User: The target is a bacterial VOC domain-containing protein, possibly just one domain of it: MVPQTQGIAFNLDADAFITFGRSLPGAIRDPSGQPLELHHIVDFDLCWAFNLTDPWGNHYELNCYEYERIRRELVEARNVEPQRYWPRGD

The starting binder is a nanobody, numbered sequentially along its chain: DVQLVESGGGLVQPGGSLRLSCAASGDVSFIQAMGWYRQAPGKQRELVATIIFGGGTNYADSVKGRFTISRDNAKNTVYLQMNSLRPEDTAVYYCNAFVWSSSGSYKNYWGQGTLVTVSS

Predicted complex (target, then binder):
Amino acid sequence: MVPQTQGIAFNLDADAFITFGRSLPGAIRDPSGQPLELHHIVDFDLCWAFNLTDPWGNHYELNCYEYERIRRELVEARNVEPQRYWPRGD
Amino acid sequence: DVQLVESGGGLVQPGGSLRLSCAASGDVSFIQAMGWYRQAPGKQRELVATIIFGGGTNYADSVKGRFTISRDNAKNTVYLQMNSLRPEDTAVYYCNAFVWSSSGSYKNYWGQGTLVTVSS
Repeated sequence: MVPQTQGIAFNLDADAFITFGRSLPGAIRDPSGQPLELHHIVDFDLCWAFNLTDPWGNHYELNCYEYERIRRELVEARNVEPQRYWPRGD
Repeated sequence: DVQLVESGGGLVQPGGSLRLSCAASGDVSFIQAMGWYRQAPGKQRELVATIIFGGGTNYADSVKGRFTISRDNAKNTVYLQMNSLRPEDTAVYYCNAFVWSSSGSYKNYWGQGTLVTVSS
């Protein structure tokens, strides 16, 4: 039997996404099982996202499509260098 | 590690269609996005289309309305349906995967590319 990890994506509004981001680091784990940190935020161009796991190995994506609000109020406000999915023309 | 194998390239006349495929294997559990990029001779590699874990898609302006990215999660495969092909679409097309690594950051993995030639 081949082990499989299942995952779910949640679309959050900006208030919830910002509140979550500002609470990091805490008890929430990144996909490697280490504390999830704010700089793990991913810029997917269409949205911002965090990727995380629960103790059973299930993978979750938390995303927010209110792109400019997250950029200004979370990423720039906290002087974060985000993870970038392959560059927008770099 | 993740290995990516592209297929479906070839020679096609302007106005024609091709479907590219990219099968991912290896440590596929942590793939957070997949996409297609292309590189014409003497040009920089450029984004064509991406699909993220949650299903969102993004396209280069030059291909919107003509190209469609899709995904078959059971096969860990992404597709690029290319319609209304033009000579300027001629390039090597590369599959990409954006993967969480055990080192605590994301890594990009690339396939070897498949050539698409659009010519009369």

Reply: All structures and binding outcomes here are computed predictions, and none has been measured.

User: Relative to the starting nanobody, our baseline, is Phe53→Asn/Thr57→Phe a tighter or a looser binder?

Reply: Looser, by prediction, so the baseline stays. In CDR2, Phe53 rests against target Gly7, His59 and Glu61, whereas the small, polar Asn only grazes that area. Position 57 merely brushes target Leu46 either way, so the lost aromatic packing is the likelier cause.

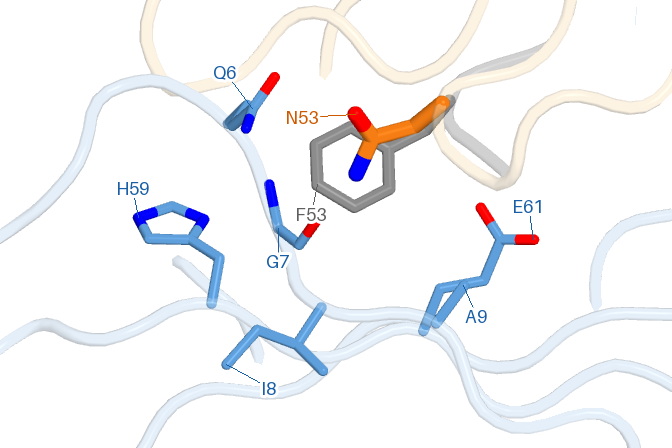
Phe53→Asn near target Gly7, His59 and Glu61, with the old side chain gray, the new one orange and target residues blue. Each close-up shows one of several predicted models, with close polar atoms joined by dashes; the text goes by what most predictions agree on, which may be fewer bonds.

User: Describe how Thr57→Leu/Phe98→Ile binds compared with the baseline.

Reply: It is predicted to bind far more weakly. Phe98 in CDR3 nestles among target Val42, Phe44, Arg84 and Tyr85. Ile reaches only target Tyr85 and Trp86, and the nanobody repositions. Leu57 stays peripheral, which points toward position 98 without isolating it.

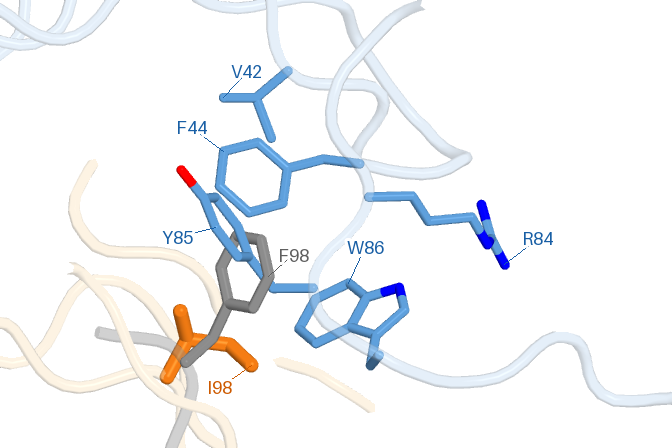
Phe98→Ile among target Val42, Phe44, Arg84, Tyr85 and Trp86.

User: Up, down or flat: binding after Gly56→Asp/Asn58→Asp?

Reply: Down, in the prediction. These CDR2 positions gain contacts: Asp56 hydrogen-bonds to target Tyr65, and Asp58 leans on target Leu46. But the binder's Gly54 backbone loses its bond to target Glu61, and its Gln32 loses one to target His59. Added negative charge near target Asp45 may also be unwelcome.

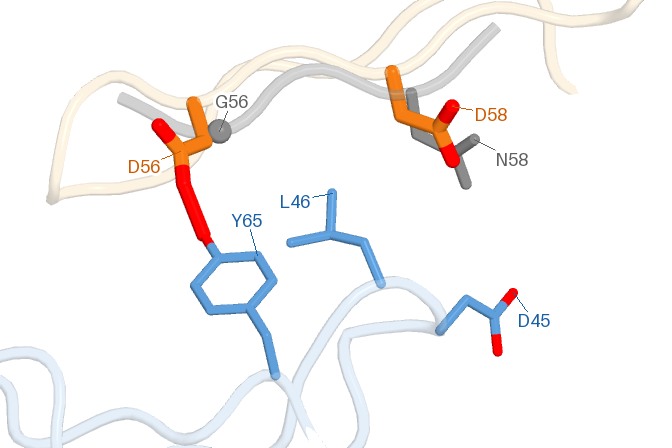
Gly56→Asp/Asn58→Asp beside target Asp45, Leu46 and Tyr65.

User: Tell me if Ser105→Asp/Tyr106→Val compromises binding.

Reply: Yes, predicted binding suffers. Tyr106 in CDR3 lays its ring against target Val42 and Gln83 and hydrogen-bonds to target Asn51. Val is short and has no hydroxyl. Neither new residue keeps a stable contact, and the binding geometry changes. Ser105 hardly touches the target, so losing Tyr probably matters more.

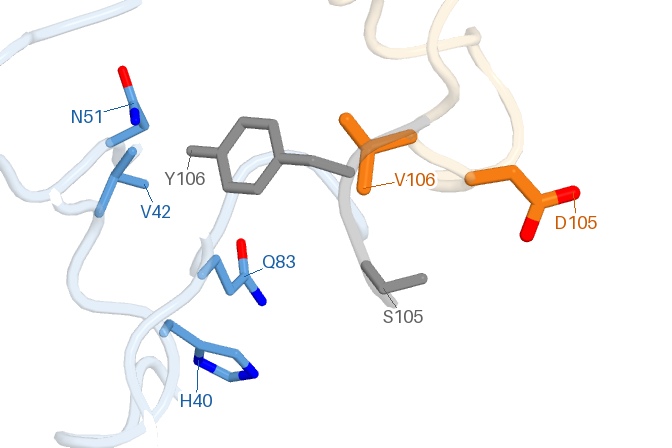
Ser105→Asp/Tyr106→Val near target Val42, Asn51 and Gln83.

User: What is Tyr106→Arg/Asn108→Tyr likely to do to binding?

Reply: Likely diminish it, the model says. Tyr108 extends the CDR3 contact with target Trp86, adding a bond to its backbone and packing with target Tyr85. But Arg106 offers only a hydrogen bond to target Gln83, and the nanobody moves, taking its Phe98 off target Val42 and Phe44.

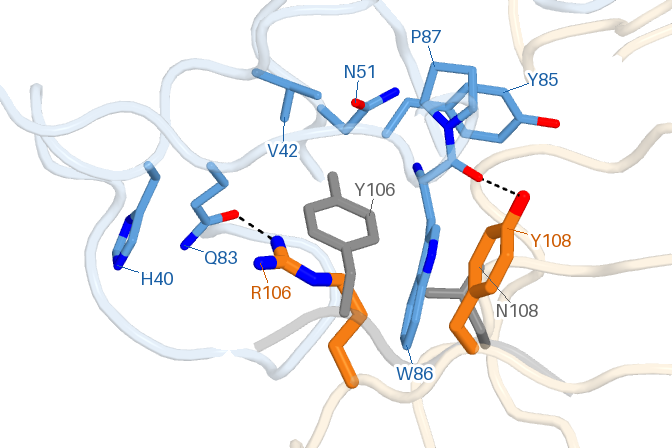
Tyr106→Arg/Asn108→Tyr with target Val42, Asn51, Gln83, Tyr85 and Trp86.

User: Is Gly54→Ser/Phe98→Ile tighter or looser than the baseline?

Reply: Much looser, as modelled. Ser54 hydrogen-bonds to target Glu61, as the Gly backbone does. Ile98 again abandons target Val42, Phe44 and Arg84, while in CDR1, Phe30 leaves target Pro31 and Gln32 leaves target Asn51. The recurring rearrangement suggests Ile98 drives it.

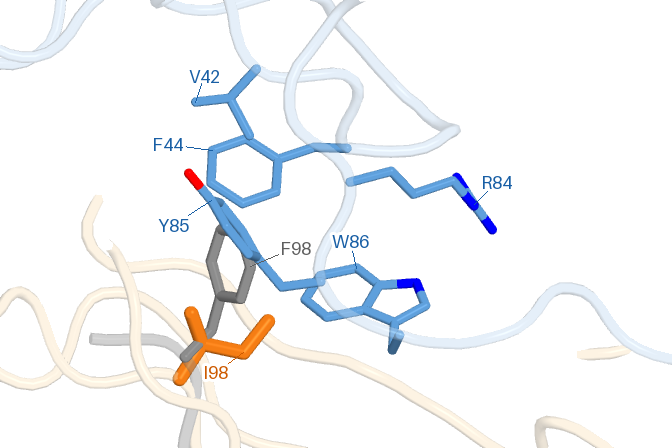
Phe98→Ile beside target Val42, Phe44, Arg84, Tyr85 and Trp86.

User: How does Phe98→Met/Tyr106→Phe compare with the baseline?

Reply: Its predicted binding is weaker. Flexible Met98 retains only target Tyr85. Phe106 cannot bond to target Asn51 and just skims target Gln83 and Tyr85 as the nanobody settles differently. Both substitutions are chemically mild, yet both shed contacts, and their effects cannot be separated.

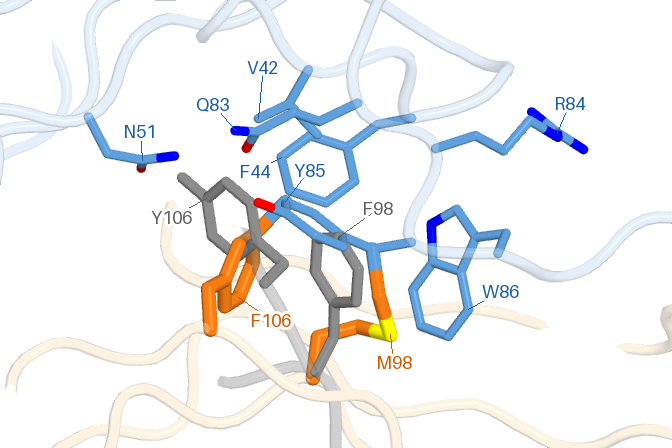
Phe98→Met/Tyr106→Phe among target Val42, Phe44, Asn51, Gln83 and Tyr85.

User: Up, down or flat after Phe98→Leu alone?

Reply: Down, computationally. Leu keeps target Phe44 and Tyr85 but misses target Val42 and Arg84. The binder's Tyr37, Asn108 and Trp110 also come away from target Trp86. Hydrophobicity alone seems insufficient where a broad, flat ring spans the site.

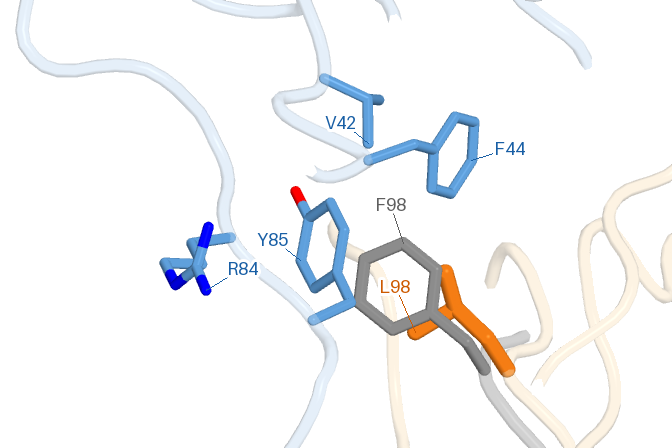
Phe98→Leu against target Val42, Phe44, Arg84 and Tyr85.

User: Does Phe98→Ile by itself compromise binding?

Reply: Yes, it is predicted to. Ile again sits on target Tyr85 and Trp86, and CDR1 loses its hold on target Pro31 and Asn51, so this substitution suffices for the rearrangement. The drop is smaller than in either Ile98 pair, a difference the contacts don't explain.

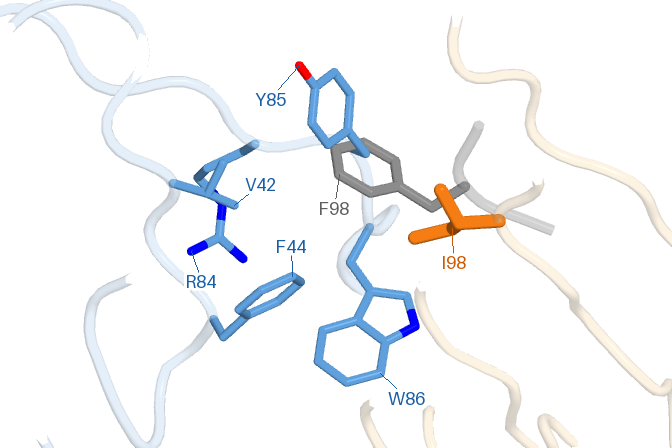
Phe98→Ile with target Val42, Phe44, Arg84, Tyr85 and Trp86.

User: What is Phe53→Leu/Phe98→Leu likely to do?

Reply: Likely diminish predicted binding sharply. The model finds no reliable placement for this candidate, so its contacts cannot be read. Leu98 alone still docks, which suggests that also removing the ring facing target Gly7, His59 and Glu61 leaves too little anchorage.

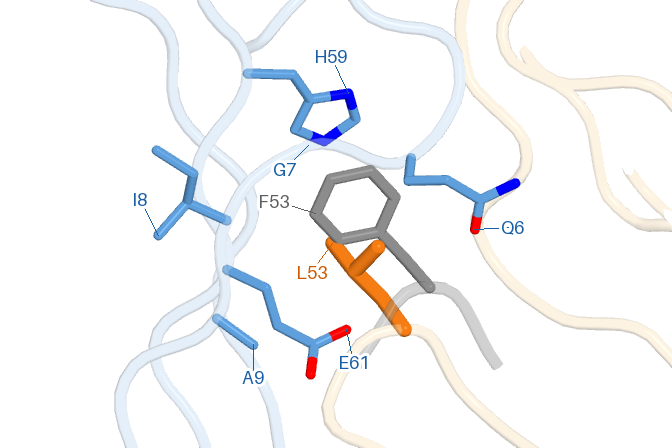
Phe53→Leu near target Gly7, His59 and Glu61.

User: Tighter or looser with Gly54→Ala?

Reply: Looser, by prediction. The backbone hydrogen bond from binder position 54 to target Glu61 disappears, and Ala only brushes target Ala9, Glu61 and Asn63. Its methyl group apparently adds bulk at a polar spot without offering a bond in return.

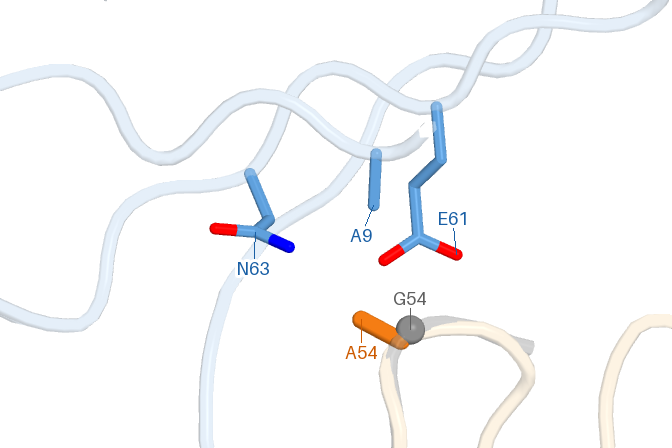
Gly54→Ala beside target Ala9, Glu61 and Asn63.

User: Describe how Gly54→Ser/Tyr106→His binds relative to the baseline.

Reply: More weakly, in the model. Ser54 finds a hydrogen bond to target Asn63, but His106 makes no lasting contact. The nanobody shifts, and its Trp100 loses a bond to target Ser32. The shorter His plausibly cannot bridge target Val42, Gln83 and Asn51 as Tyr does.

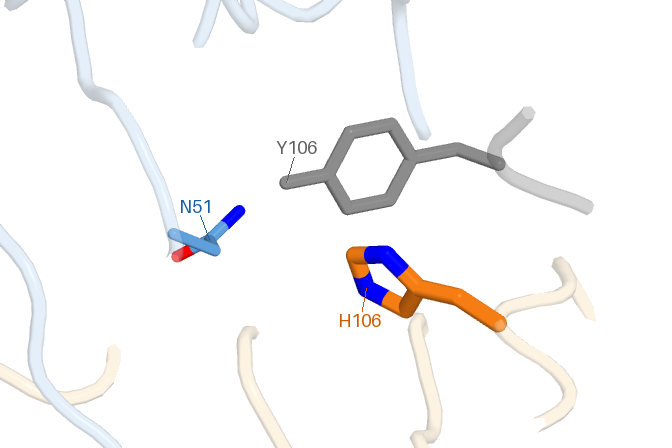
Tyr106→His near target Asn51, with the old binder laid onto the new pose.

User: Up, down or flat after Asn108→Trp?

Reply: Predicted binding goes down. Trp108 spreads over target Tyr85, Trp86 and Pro87 and bonds to that Tyr85's backbone. However, framework Trp110 loses target Trp86, and binder Gln32 loses its bond to target His59. The large ring may displace useful contacts as it makes its own.

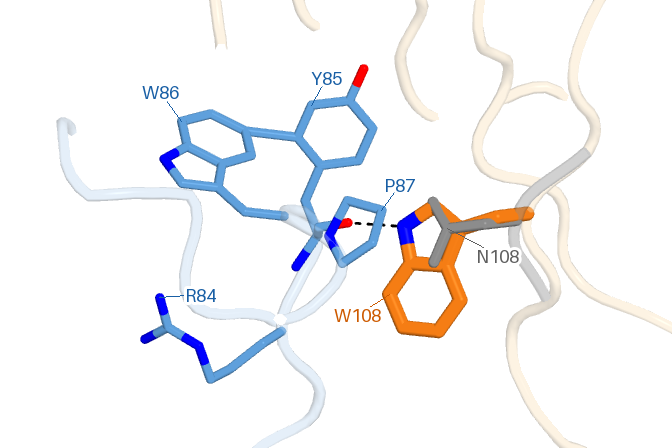
Asn108→Trp against target Tyr85, Trp86 and Pro87.

User: Tell me if Gly54→Ser/Gly104→Arg compromises binding.

Reply: It doesn't; predicted binding strengthens, and this candidate becomes the baseline. Gly104 in CDR3 only grazes target His40. Arg reaches an acidic patch, forming salt bridges with target Asp30 and Glu37, lying along target Gln34 and bonding to the backbone of target Pro35. Ser54 keeps the backbone bond to target Glu61 and adds side-chain bonds to target Glu61 and Asn63. Both look useful, though neither is tested alone.

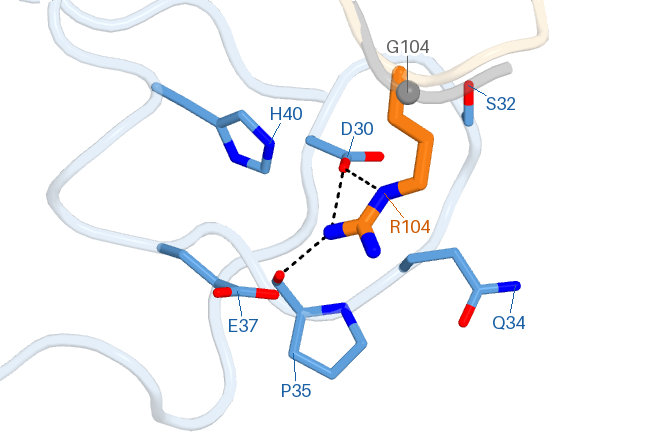
Gly104→Arg among target Asp30, Gln34, Pro35, Glu37 and His40.

User: What is Gln32→Thr/Gly35→Arg likely to do to that baseline?

Reply: Likely enhance binding, as computed, so both substitutions carry forward. In CDR1, Thr32 preserves the contact with target Asn51. Arg35 reaches target Tyr85, which Gly does not, and its long, flat-ended side chain suits an aromatic neighbor. That may outweigh binder Thr50 leaving target Tyr85 and binder Tyr37 leaving target Trp86, but the credit stays with the pair.

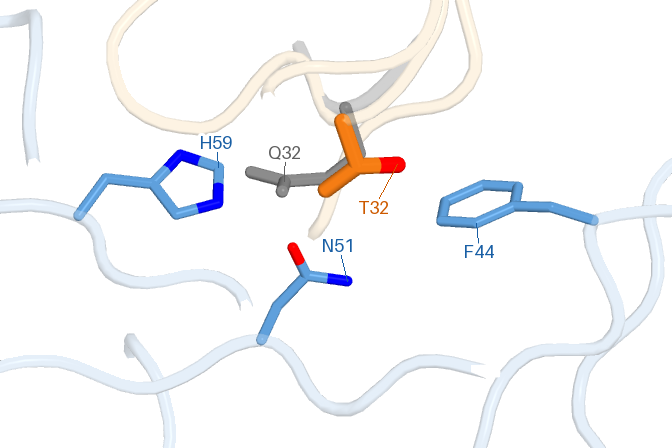
Gln32→Thr near target Phe44, Asn51 and His59.

User: Is Ala33→Ser tighter or looser than this baseline?

Reply: Tighter, by prediction, making it the new baseline. Ala and Ser at this CDR1 position both touch target Phe44. Elsewhere, binder Phe30 gains target Asn58, and binder Trp100 fits more closely against target Ser32. A subtle loop adjustment is possible, but the local contacts don't explain the gain.

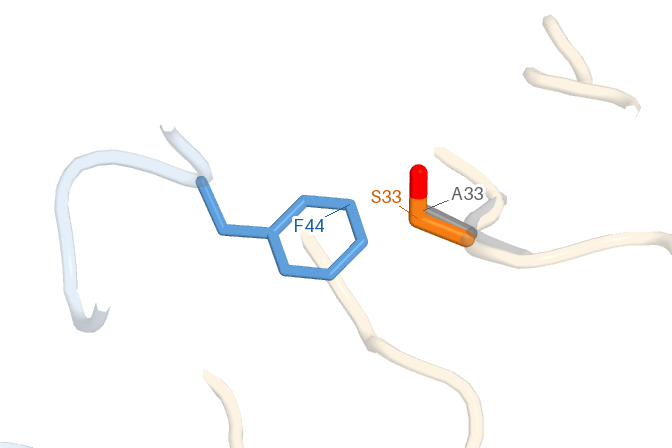
Ala33→Ser beside target Phe44.

User: Describe how Phe98→Leu/Arg104→Lys binds compared with the baseline.

Reply: It is expected to bind far more weakly, so the baseline stands. Lys104 keeps the charge but loses the salt bridges to target Asp30 and Glu37, only skimming target Ser32. Leu98 trades target Arg84 for Trp86, and the nanobody reorients. Arg's branched tip may be needed to engage several partners, though Leu98 is already unfavorable in the starting design.

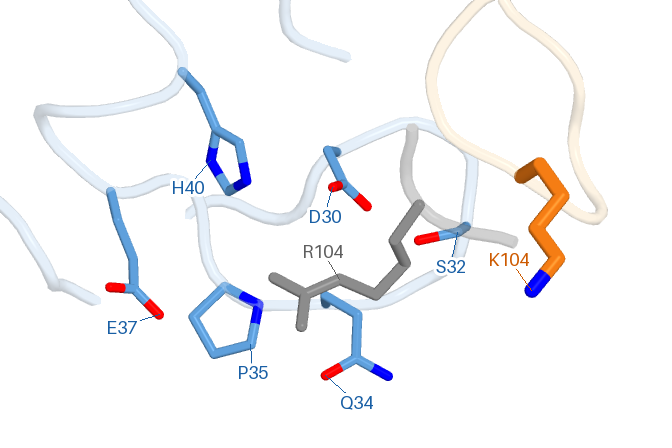
Arg104→Lys near target Asp30, Ser32, Gln34, Pro35 and Glu37.

User: Up, down or flat after Phe30→Asp/Ser33→Arg?

Reply: Far down in the prediction, with no trustworthy docking arrangement. In the baseline, Phe30 covers target Pro31, Thr53, Asn58 and His59, and little Ser33 fits against target Phe44. Asp removes a ring and Arg adds considerable bulk, so either could be responsible.

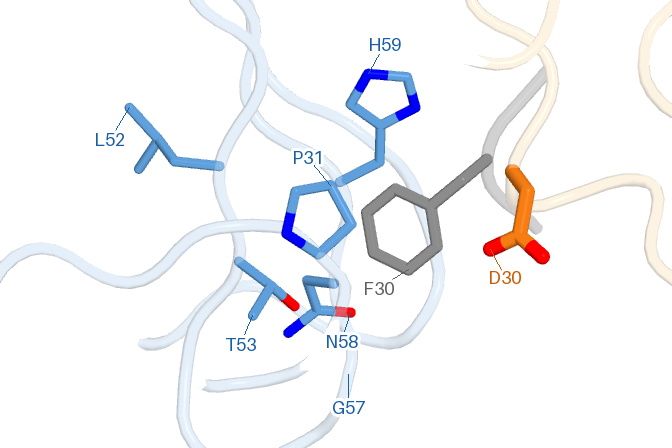
Phe30→Asp near target Pro31, Thr53, Asn58 and His59, with the variant laid onto the earlier design's pose.

User: Which design comes out best, and what does this target want?

Reply: The best carries Gln32→Thr/Ala33→Ser/Gly35→Arg/Gly54→Ser/Gly104→Arg. It is predicted to bind far better than the start, with a confidently modelled interface: DVQLVESGGGLVQPGGSLRLSCAASGDVSFITSMRWYRQAPGKQRELVATIIFSGGTNYADSVKGRFTISRDNAKNTVYLQMNSLRPEDTAVYYCNAFVWSSSRSYKNYWGQGTLVTVSS

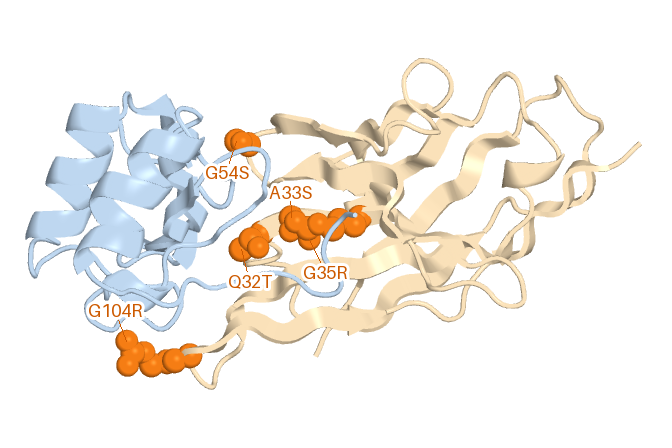
The final complex, with the target pale blue, the binder pale orange and side chains that differ from the start as orange spheres.

The predictions favor keeping the binder's aromatic core: Phe30 against target Pro31 and His59, Phe53 against target Gly7, His59 and Glu61, Phe98 against target Arg84 and Tyr85, Trp100 against target Pro31 and His40, and Tyr106 with its hydroxyl reaching target Asn51. The evidence is most direct for Phe98, and Trp100 is never varied.

Around that core, they favor Arg104 for target Asp30 and Glu37, Ser54 for target Glu61 and Asn63, Arg35 for target Tyr85, and small polar residues at binder positions 32 and 33 near target Phe44. Of these, only Ser33 is tested alone.

They disfavor aliphatic replacements for Phe98, Ala at 54 and bulky rings at 108, as well as the combinations that replace Phe30, Phe53, Arg104 or Tyr106 or add acids at 56 and 58. New contacts appear to pay off when the aromatic anchors stay seated.